User: The target is a HEAT repeat domain-containing protein from Corallococcus, possibly a single domain of it: MPRNKQEYGLNHADRVAEIERKFGRDQVEPVLAQLSQVSHPTDRLLGAIVFCAREGHVEEIAGLVSLANKDPTRLLNTATVKDERG

The starting binder is a nanobody: QVQLQESGGGLVQAGGSLRLSCTASGRTSSILAMGWFRQAPGKDREFVAAISLINDRTDNAGSVKGRFTISRDNAKNTVYLQMNSLKPEDTAVYYCAAGLGFRPRDESDVDYWGQGTQVTVSS

Folding the sequences together gives this model.
């Protein structure tokens, strides 16, 4: 059976470090505030949001939060495929 | 992972219309946007139109604004490009594009390409 690779399912501390790496220290608190708007948060779902946003493109987080609330399965599928493509 | 198949290309007189279709198959639930690019002989491939599969917002290149309309079938993984008031300058191979991001307006943002369909507009 194929195995899903879930590098993006980081715990909170590692997710904060990843936000800083991708968007800069000044974006950590704004991104965390947006992530708090996810209705049914899990490490996997929150990690998928941060993972799917392009490096340096913090403006994409809001749309990914909206997607996470509207269709979390689609977001997780997108994240899985992006991870598989490397 | 995702395959794109275009159809609807052909030969048409200037002033005429064509409708292109593109159907996605495979892991289609991962796609966030679809669109069209085109490449005329001797030119770089250029953006034509895109649609978000999340909220149906559309984006059109300035050169086709008002003449081309991108749409999709909500029940299918199919997008359409309605091309009206066609000009000889629209002659090109048209490529379906799909992305794992929101707007594949730049070629570098496109994750999947179709094989292309020829559109030829005669005087």

Where do they meet?

Model: On a mostly helical face of the target, spanning E60 to R85, plus R54 in a loop. The nanobody's CDR1 lies against target L67, R74, N77, T78, V81 and E84. CDR2 reaches target L67, and CDR3 meets target R54, G63, L64, V81, K82 and R85. Numbering is sequential along each chain, not by an antibody scheme. Every structure and outcome here is a model's prediction, not a lab measurement.

User: The first step swaps binder S29->D + F102->L. S29 hydrogen-bonds to target R74 and N77, and F102 rests on target G63 and L64. Is binding estimated to strengthen, weaken or hold?

Model: It strengthens, by this estimate, and this variant becomes the incumbent, the best design so far. D29 bonds to and lies against N77, binder T28 takes over the backbone bond to R74, and L102 rests on target E60 and G63. An acid may suit the arginine's neighborhood, but either swap could be responsible.

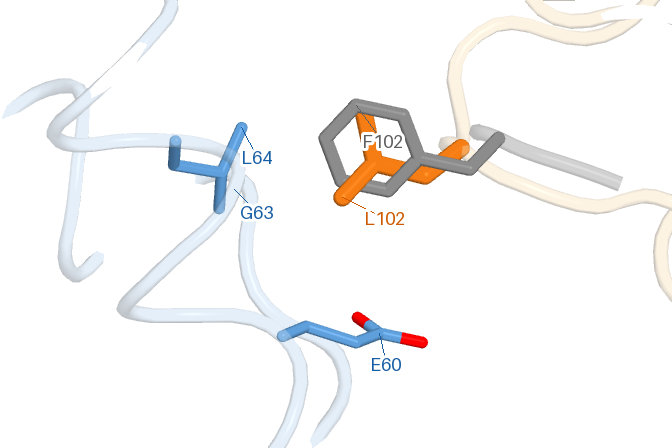
F102->L beside target E60, G63 and L64, with the old side chain gray, the new one orange and target residues blue. The close-ups each come from a single predicted structure, whose polar contacts are dashed; only those that persist from model to model count as bonds in the text.

User: Next is D29->Y + L32->Q. D29 bonds to target N77, and L32 nestles against target L67, R74 and T78. Does this disrupt association?

Model: Yes, severely, in the prediction. No reliable pose emerges. A polar glutamine may fit poorly on that largely greasy patch, though the bulky tyrosine could also be at fault.

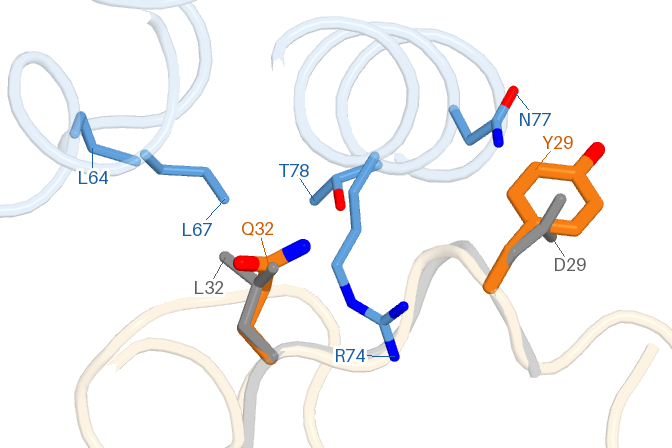
L32->Q + D29->Y overlaid on the incumbent's pose, near target L67, R74, N77 and T78.

User: Take S30->G + D109->E + D111->Q. S30 touches target N77, T78 and V81, while D109 and D111 form salt bridges with target R54 and R85, respectively. Worse or better?

Model: Much worse, most likely, and the model cannot place the binder with confidence. Glycine loosens the loop, glutamate lengthens one acid and glutamine neutralizes the other, so any of them might contribute.

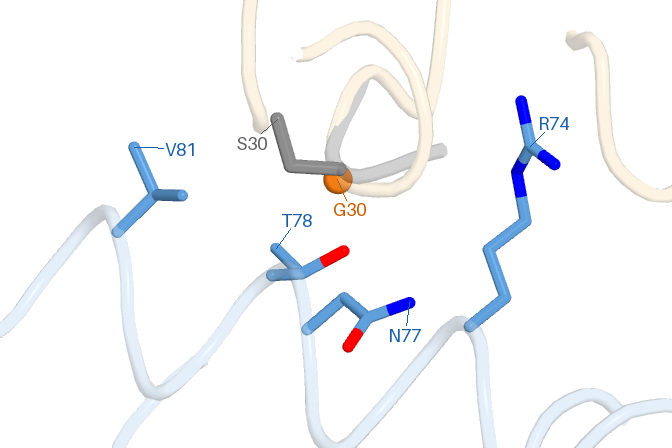
S30->G overlaid on the incumbent's pose, near target N77, T78 and V81.

User: Tighter or looser after R27->S + D29->S + I54->P? R27 lies on target V81 and pairs with E84, D29 bonds to target N77, and binder I54 touches target L67 and K70.

Model: Looser, as modelled. S29 regains its original bonds, but S27 makes no lasting contact, and P54 keeps L67 without the backbone bond to K70. Binder D111's backbone bond and Y112's packing with target R85 also go. Serine is probably too short to replace arginine.

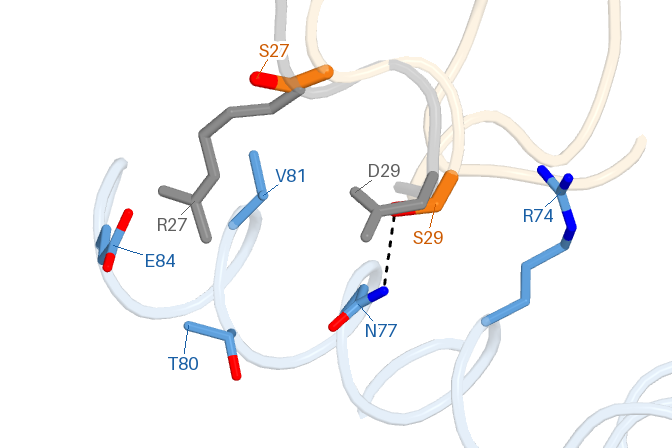
D29->S + R27->S near target R74, N77, V81 and E84.

User: Would L32->T + L53->M + N55->Y bind better or worse than the incumbent? L32 sits on target L67, R74 and T78, while L53 only grazes target R74, and N55 target K70.

Model: Far worse, by prediction. Y55 and binder I54 now lean on K70, but M53 holds nothing steadily and T32 merely brushes the leucine's partners. The added packing at K70 apparently cannot make up for that thinner contact.

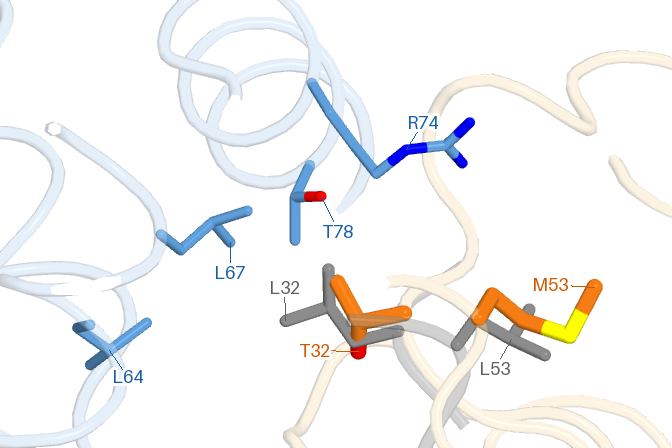
L32->T + L53->M near target L67, R74 and T78.

User: Now T28->V + I31->L + G99->S. T28 and I31 form backbone hydrogen bonds with target R74, and G99 has no stable partner. Does this weaken binding?

Model: No, it is predicted to strengthen it, making this the incumbent. V28 and L31 keep both bonds, and S99 still has no partner. The contacts don't explain the gain.

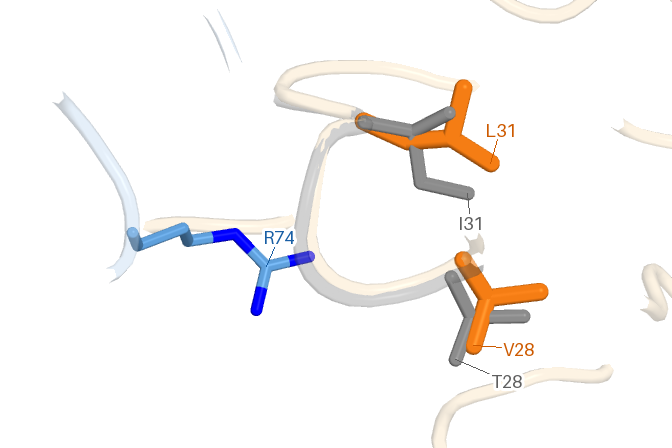
I31->L + T28->V beside target R74.

User: What is your estimate for R27->K + L31->R + D109->N? R27 meets target V81 and E84, L31 bonds to target R74, and D109 pairs with target R54.

Model: Binding weakens greatly, by this estimate, with no dependable pose. Adding a positive charge near R74 and removing a negative one near R54 may both sit badly with these arginines.

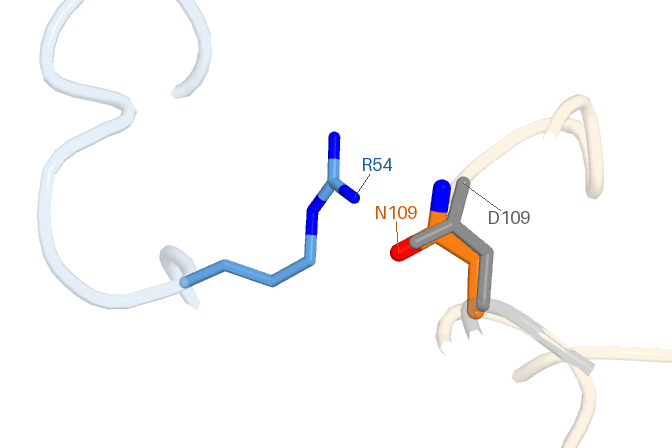
D109->N overlaid on the incumbent's pose, beside target R54.

User: Does L32->Y + Y112->K disrupt association? L32 covers target L67, R74 and T78, and Y112 lies against target R85.

Model: Yes, it is expected to, badly. The model settles on no clear arrangement. Tyrosine may crowd the leucine's spot, and lysine could repel R85.

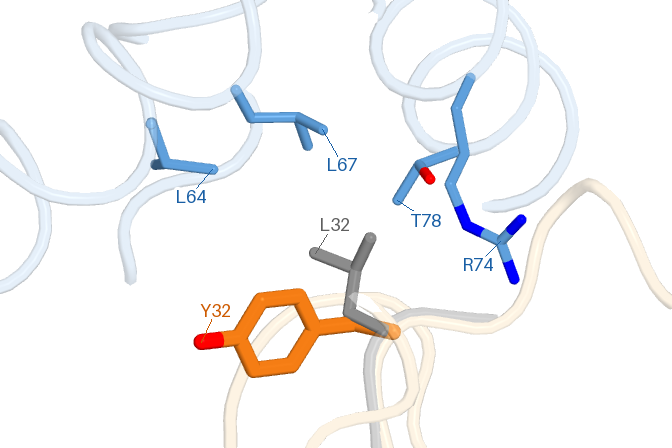
L32->Y overlaid on the incumbent's pose, near target L67, R74 and T78.

User: Does binding get worse or better with D29->S + L32->V + Y112->T? The old residues touch target N77, the patch around L67, and R85, respectively.

Model: Far worse, most likely, and the pose is uncertain. Valine is greasy but shorter than leucine, and threonine has no ring, so lost packing is a plausible cause.

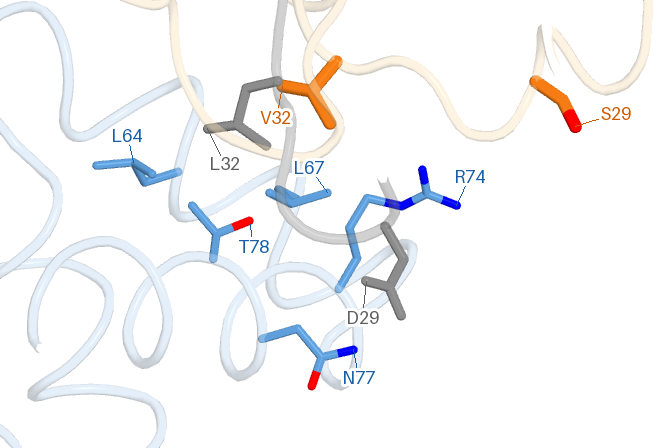
L32->V + D29->S near target L67, R74, N77 and T78.

User: L53 skims target R74, and D111 holds target R85 by a salt bridge and a backbone bond. Tighter or looser after L53->P + D111->P?

Model: Much looser, the model predicts, without a trustworthy pose. Proline removes the acid at 111, and at either position it could distort the backbone.

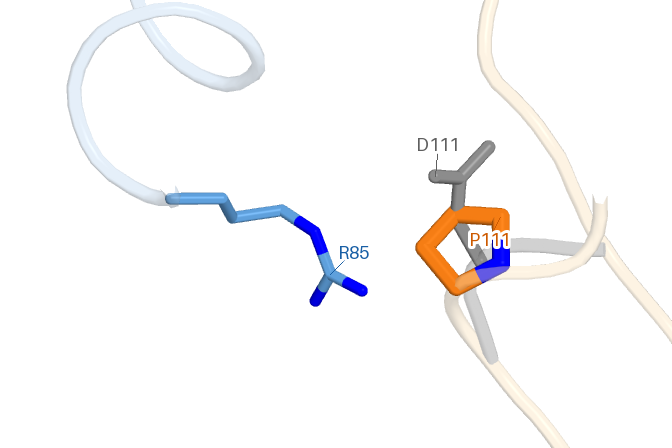
D111->P overlaid on the incumbent's pose, beside target R85.

User: Would R27->K + L31->Y + Y112->Q bind better or worse than the incumbent? R27 contacts target V81 and E84, L31 target R74, and Y112 target R85.

Model: Much worse, as computed. K27 keeps the salt bridge but leaves V81. Y31 keeps the backbone bond to R74, and binder D29 adds another. Q112 and binder Q1 hydrogen-bond to R85, but binder D111 loses its salt bridge there. The new hydrogen bonds seem a poor trade for packing and charge pairing.

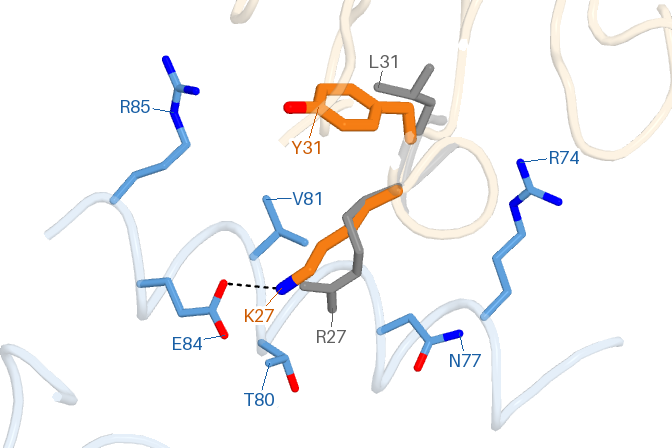
R27->K + L31->Y near target R74, V81, E84 and R85.

User: Does R27->N + D29->W weaken binding? R27 spans target V81 and E84, and D29 bonds to target N77.

Model: Yes, sharply, in the prediction. N27 hardly reaches V81 and loses E84, while W29 rests on N77 without bonding. Binder S30 leaves N77, although binder I54 and D109 gain packing on target R74 and R54. The lost polar contacts probably outweigh those gains.

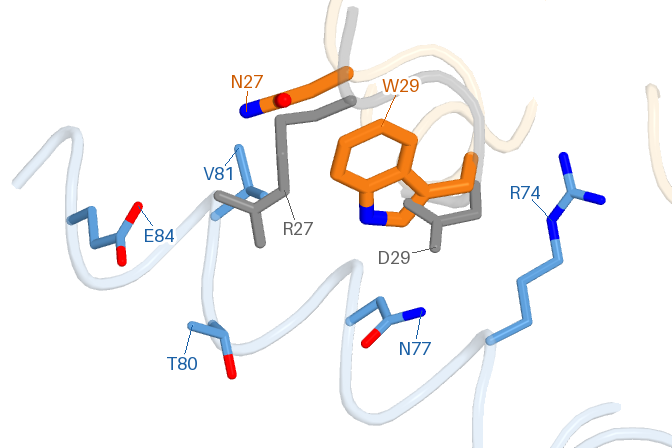
R27->N + D29->W near target N77, V81 and E84.

User: How do you estimate L32->F + R103->Y affects binding? L32 sits on target L67, R74 and T78, and R103 makes no regular contact.

Model: It weakens it greatly, by this estimate. F32 keeps L67 and T78 but trades R74 for target L64, and Y103 grazes target R54 and E60. Binder I54 loses its bond to target K70, and binder L102 shifts from target G63 to E60. The larger ring at 32 may push the neighboring loops out of place.

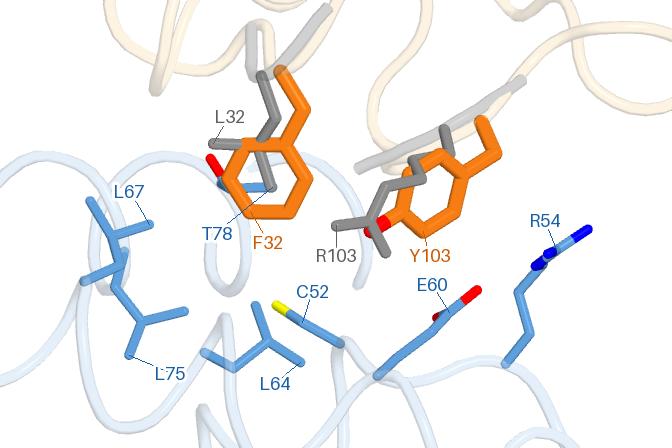
L32->F + R103->Y near target R54, E60, L64, L67 and T78.

User: Does V28->E + L32->N + Y112->W disrupt association? V28 bonds to target R74, L32 fills the patch by target L67 and T78, and Y112 leans on target R85.

Model: Yes, the prediction is weaker, though less drastically than for the other variants at 32. E28 only brushes R74, N32 exchanges packing for a hydrogen bond to T78, and W112 covers both R85 and target V81. Those new contacts may soften the loss.

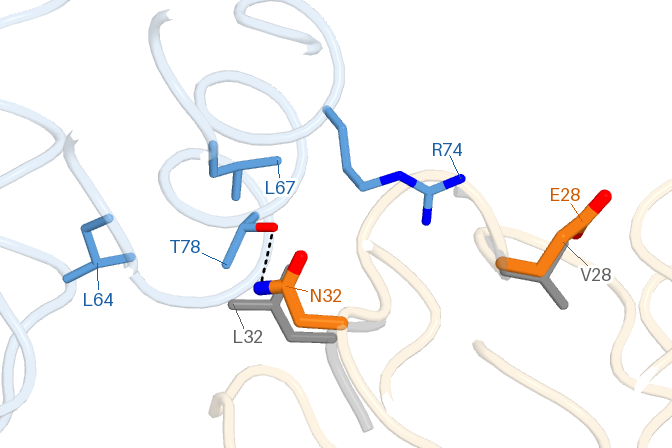
L32->N + V28->E near target L67, R74 and T78.

User: Worse or better with D29->K + R103->L + D109->W? D29 bonds to target N77, R103 has no steady partner, and D109 pairs with target R54.

Model: Worse, most likely. K29 makes a backbone bond to target R74 but brings a like charge close to it. L103 remains unengaged, and W109 lies on target R54 and H57 in place of the salt bridge. Both lost acids may matter on this arginine-rich face.

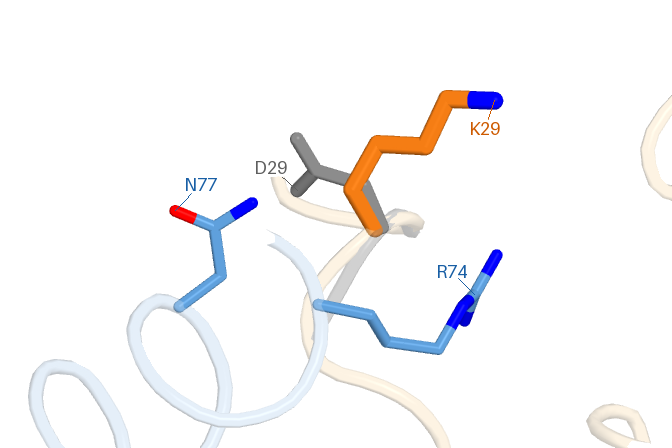
D29->K beside target R74 and N77.

User: Tighter or looser after D29->G + L31->G + Y112->S? The old residues meet target N77, R74 and R85, respectively.

Model: Far looser, by prediction, and no convincing pose appears. Two glycines may leave CDR1 too floppy, and serine offers R85 little surface.

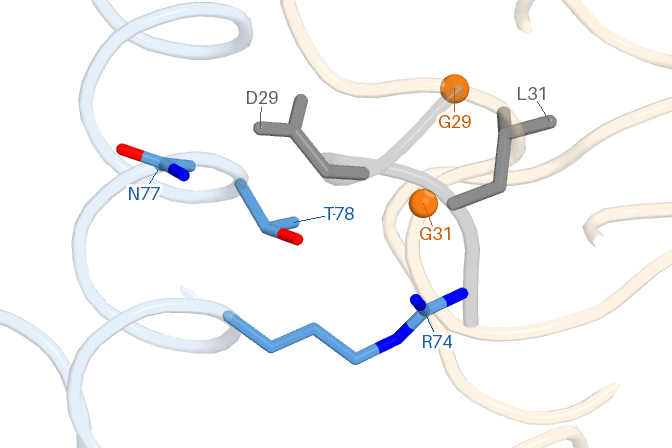
D29->G + L31->G near target R74, N77 and T78.

User: Would N55->D + G101->R + P104->I bind better or worse than the incumbent? None of the old residues touches the target consistently.

Model: Better, as predicted, so it becomes the incumbent. R101 forms a salt bridge with target E60 and lies against target R54 despite their like charges. D55 grazes target K70, and I104 has no lasting contact. The new bridge is the likeliest reason, though no variant isolates it.

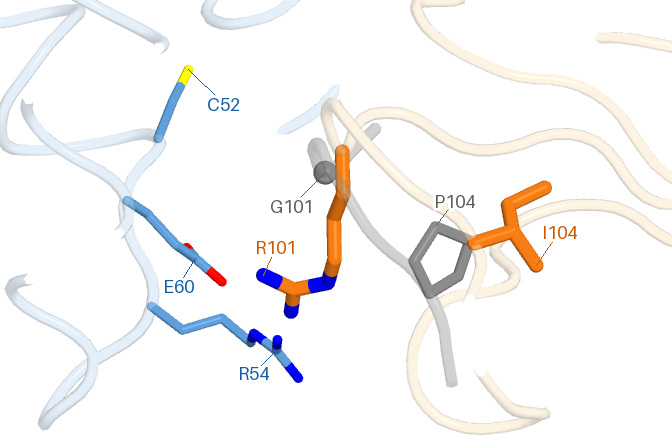
G101->R + P104->I near target C52, R54 and E60.

User: Does L100->P + R101->K weaken binding? L100 rests on target T78, V81 and K82, and R101 meets target R54 and E60.

Model: Yes, greatly, in the model, which finds no secure pose. Lysine keeps the charge, so the trouble may be its different shape, or proline removing leucine's packing and bending CDR3.

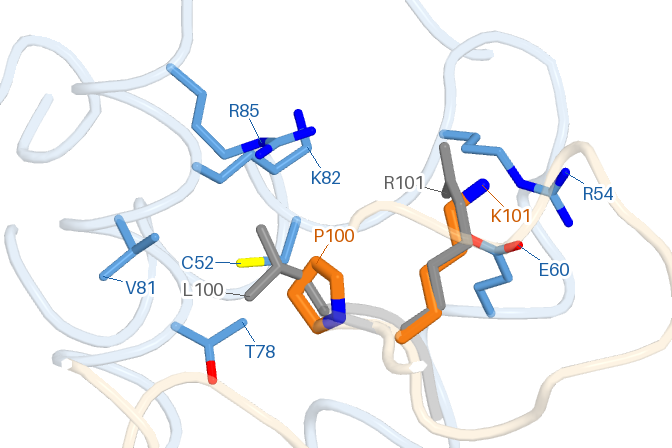
L100->P + R101->K overlaid on the incumbent's pose, near target R54, E60, T78, V81 and K82.

User: Which design comes out best overall?

Model: The one carrying T28->V + S29->D + I31->L + N55->D + G99->S + G101->R + F102->L + P104->I. It is predicted to bind far better than the start, with a confidently modelled interface: QVQLQESGGGLVQAGGSLRLSCTASGRVDSLLAMGWFRQAPGKDREFVAAISLIDDRTDNAGSVKGRFTISRDNAKNTVYLQMNSLKPEDTAVYYCAASLRLRIRDESDVDYWGQGTQVTVSS

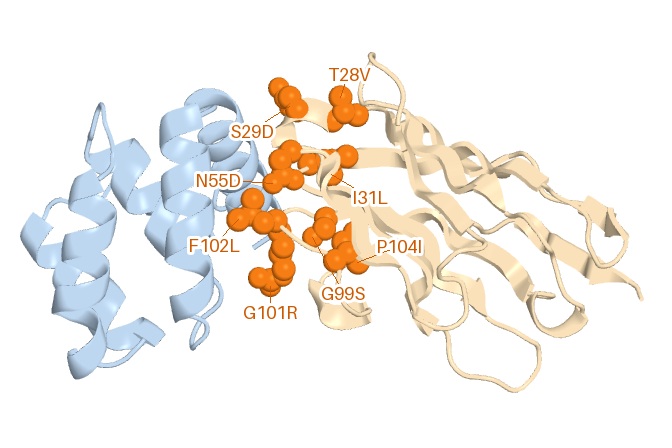
The final complex, with the target pale blue, the binder pale orange and side chains that differ from the start as orange spheres.

User: So what does this target want from a binder?

Model: The predictions favor a greasy center surrounded by matched charges, although swaps always come in groups, so each position's role is inferred.

In the center, they favor binder L32 on target L67, R74 and T78, as every variant replacing it fares worse. Binder L100 covers target T78, V81 and K82, binder L102 covers target G63 and L64, and binder I54 meets target L67 and K70. Binder V28, S30 and L31 supply backbone bonds to target R74 and T78.

Around that, they favor binder arginines at 27 and 101, facing target E84 and E60, and aspartates at 109 and 111, facing target R54 and R85, with binder Y112 also against R85. Aspartate is favored at binder 29 too, though it has no steady contact in the final model.

They argue against resizing L32 or making it polar, shortening R27, giving up those acids, placing positive charge near target R74 or R85, and putting glycine or proline at contact positions.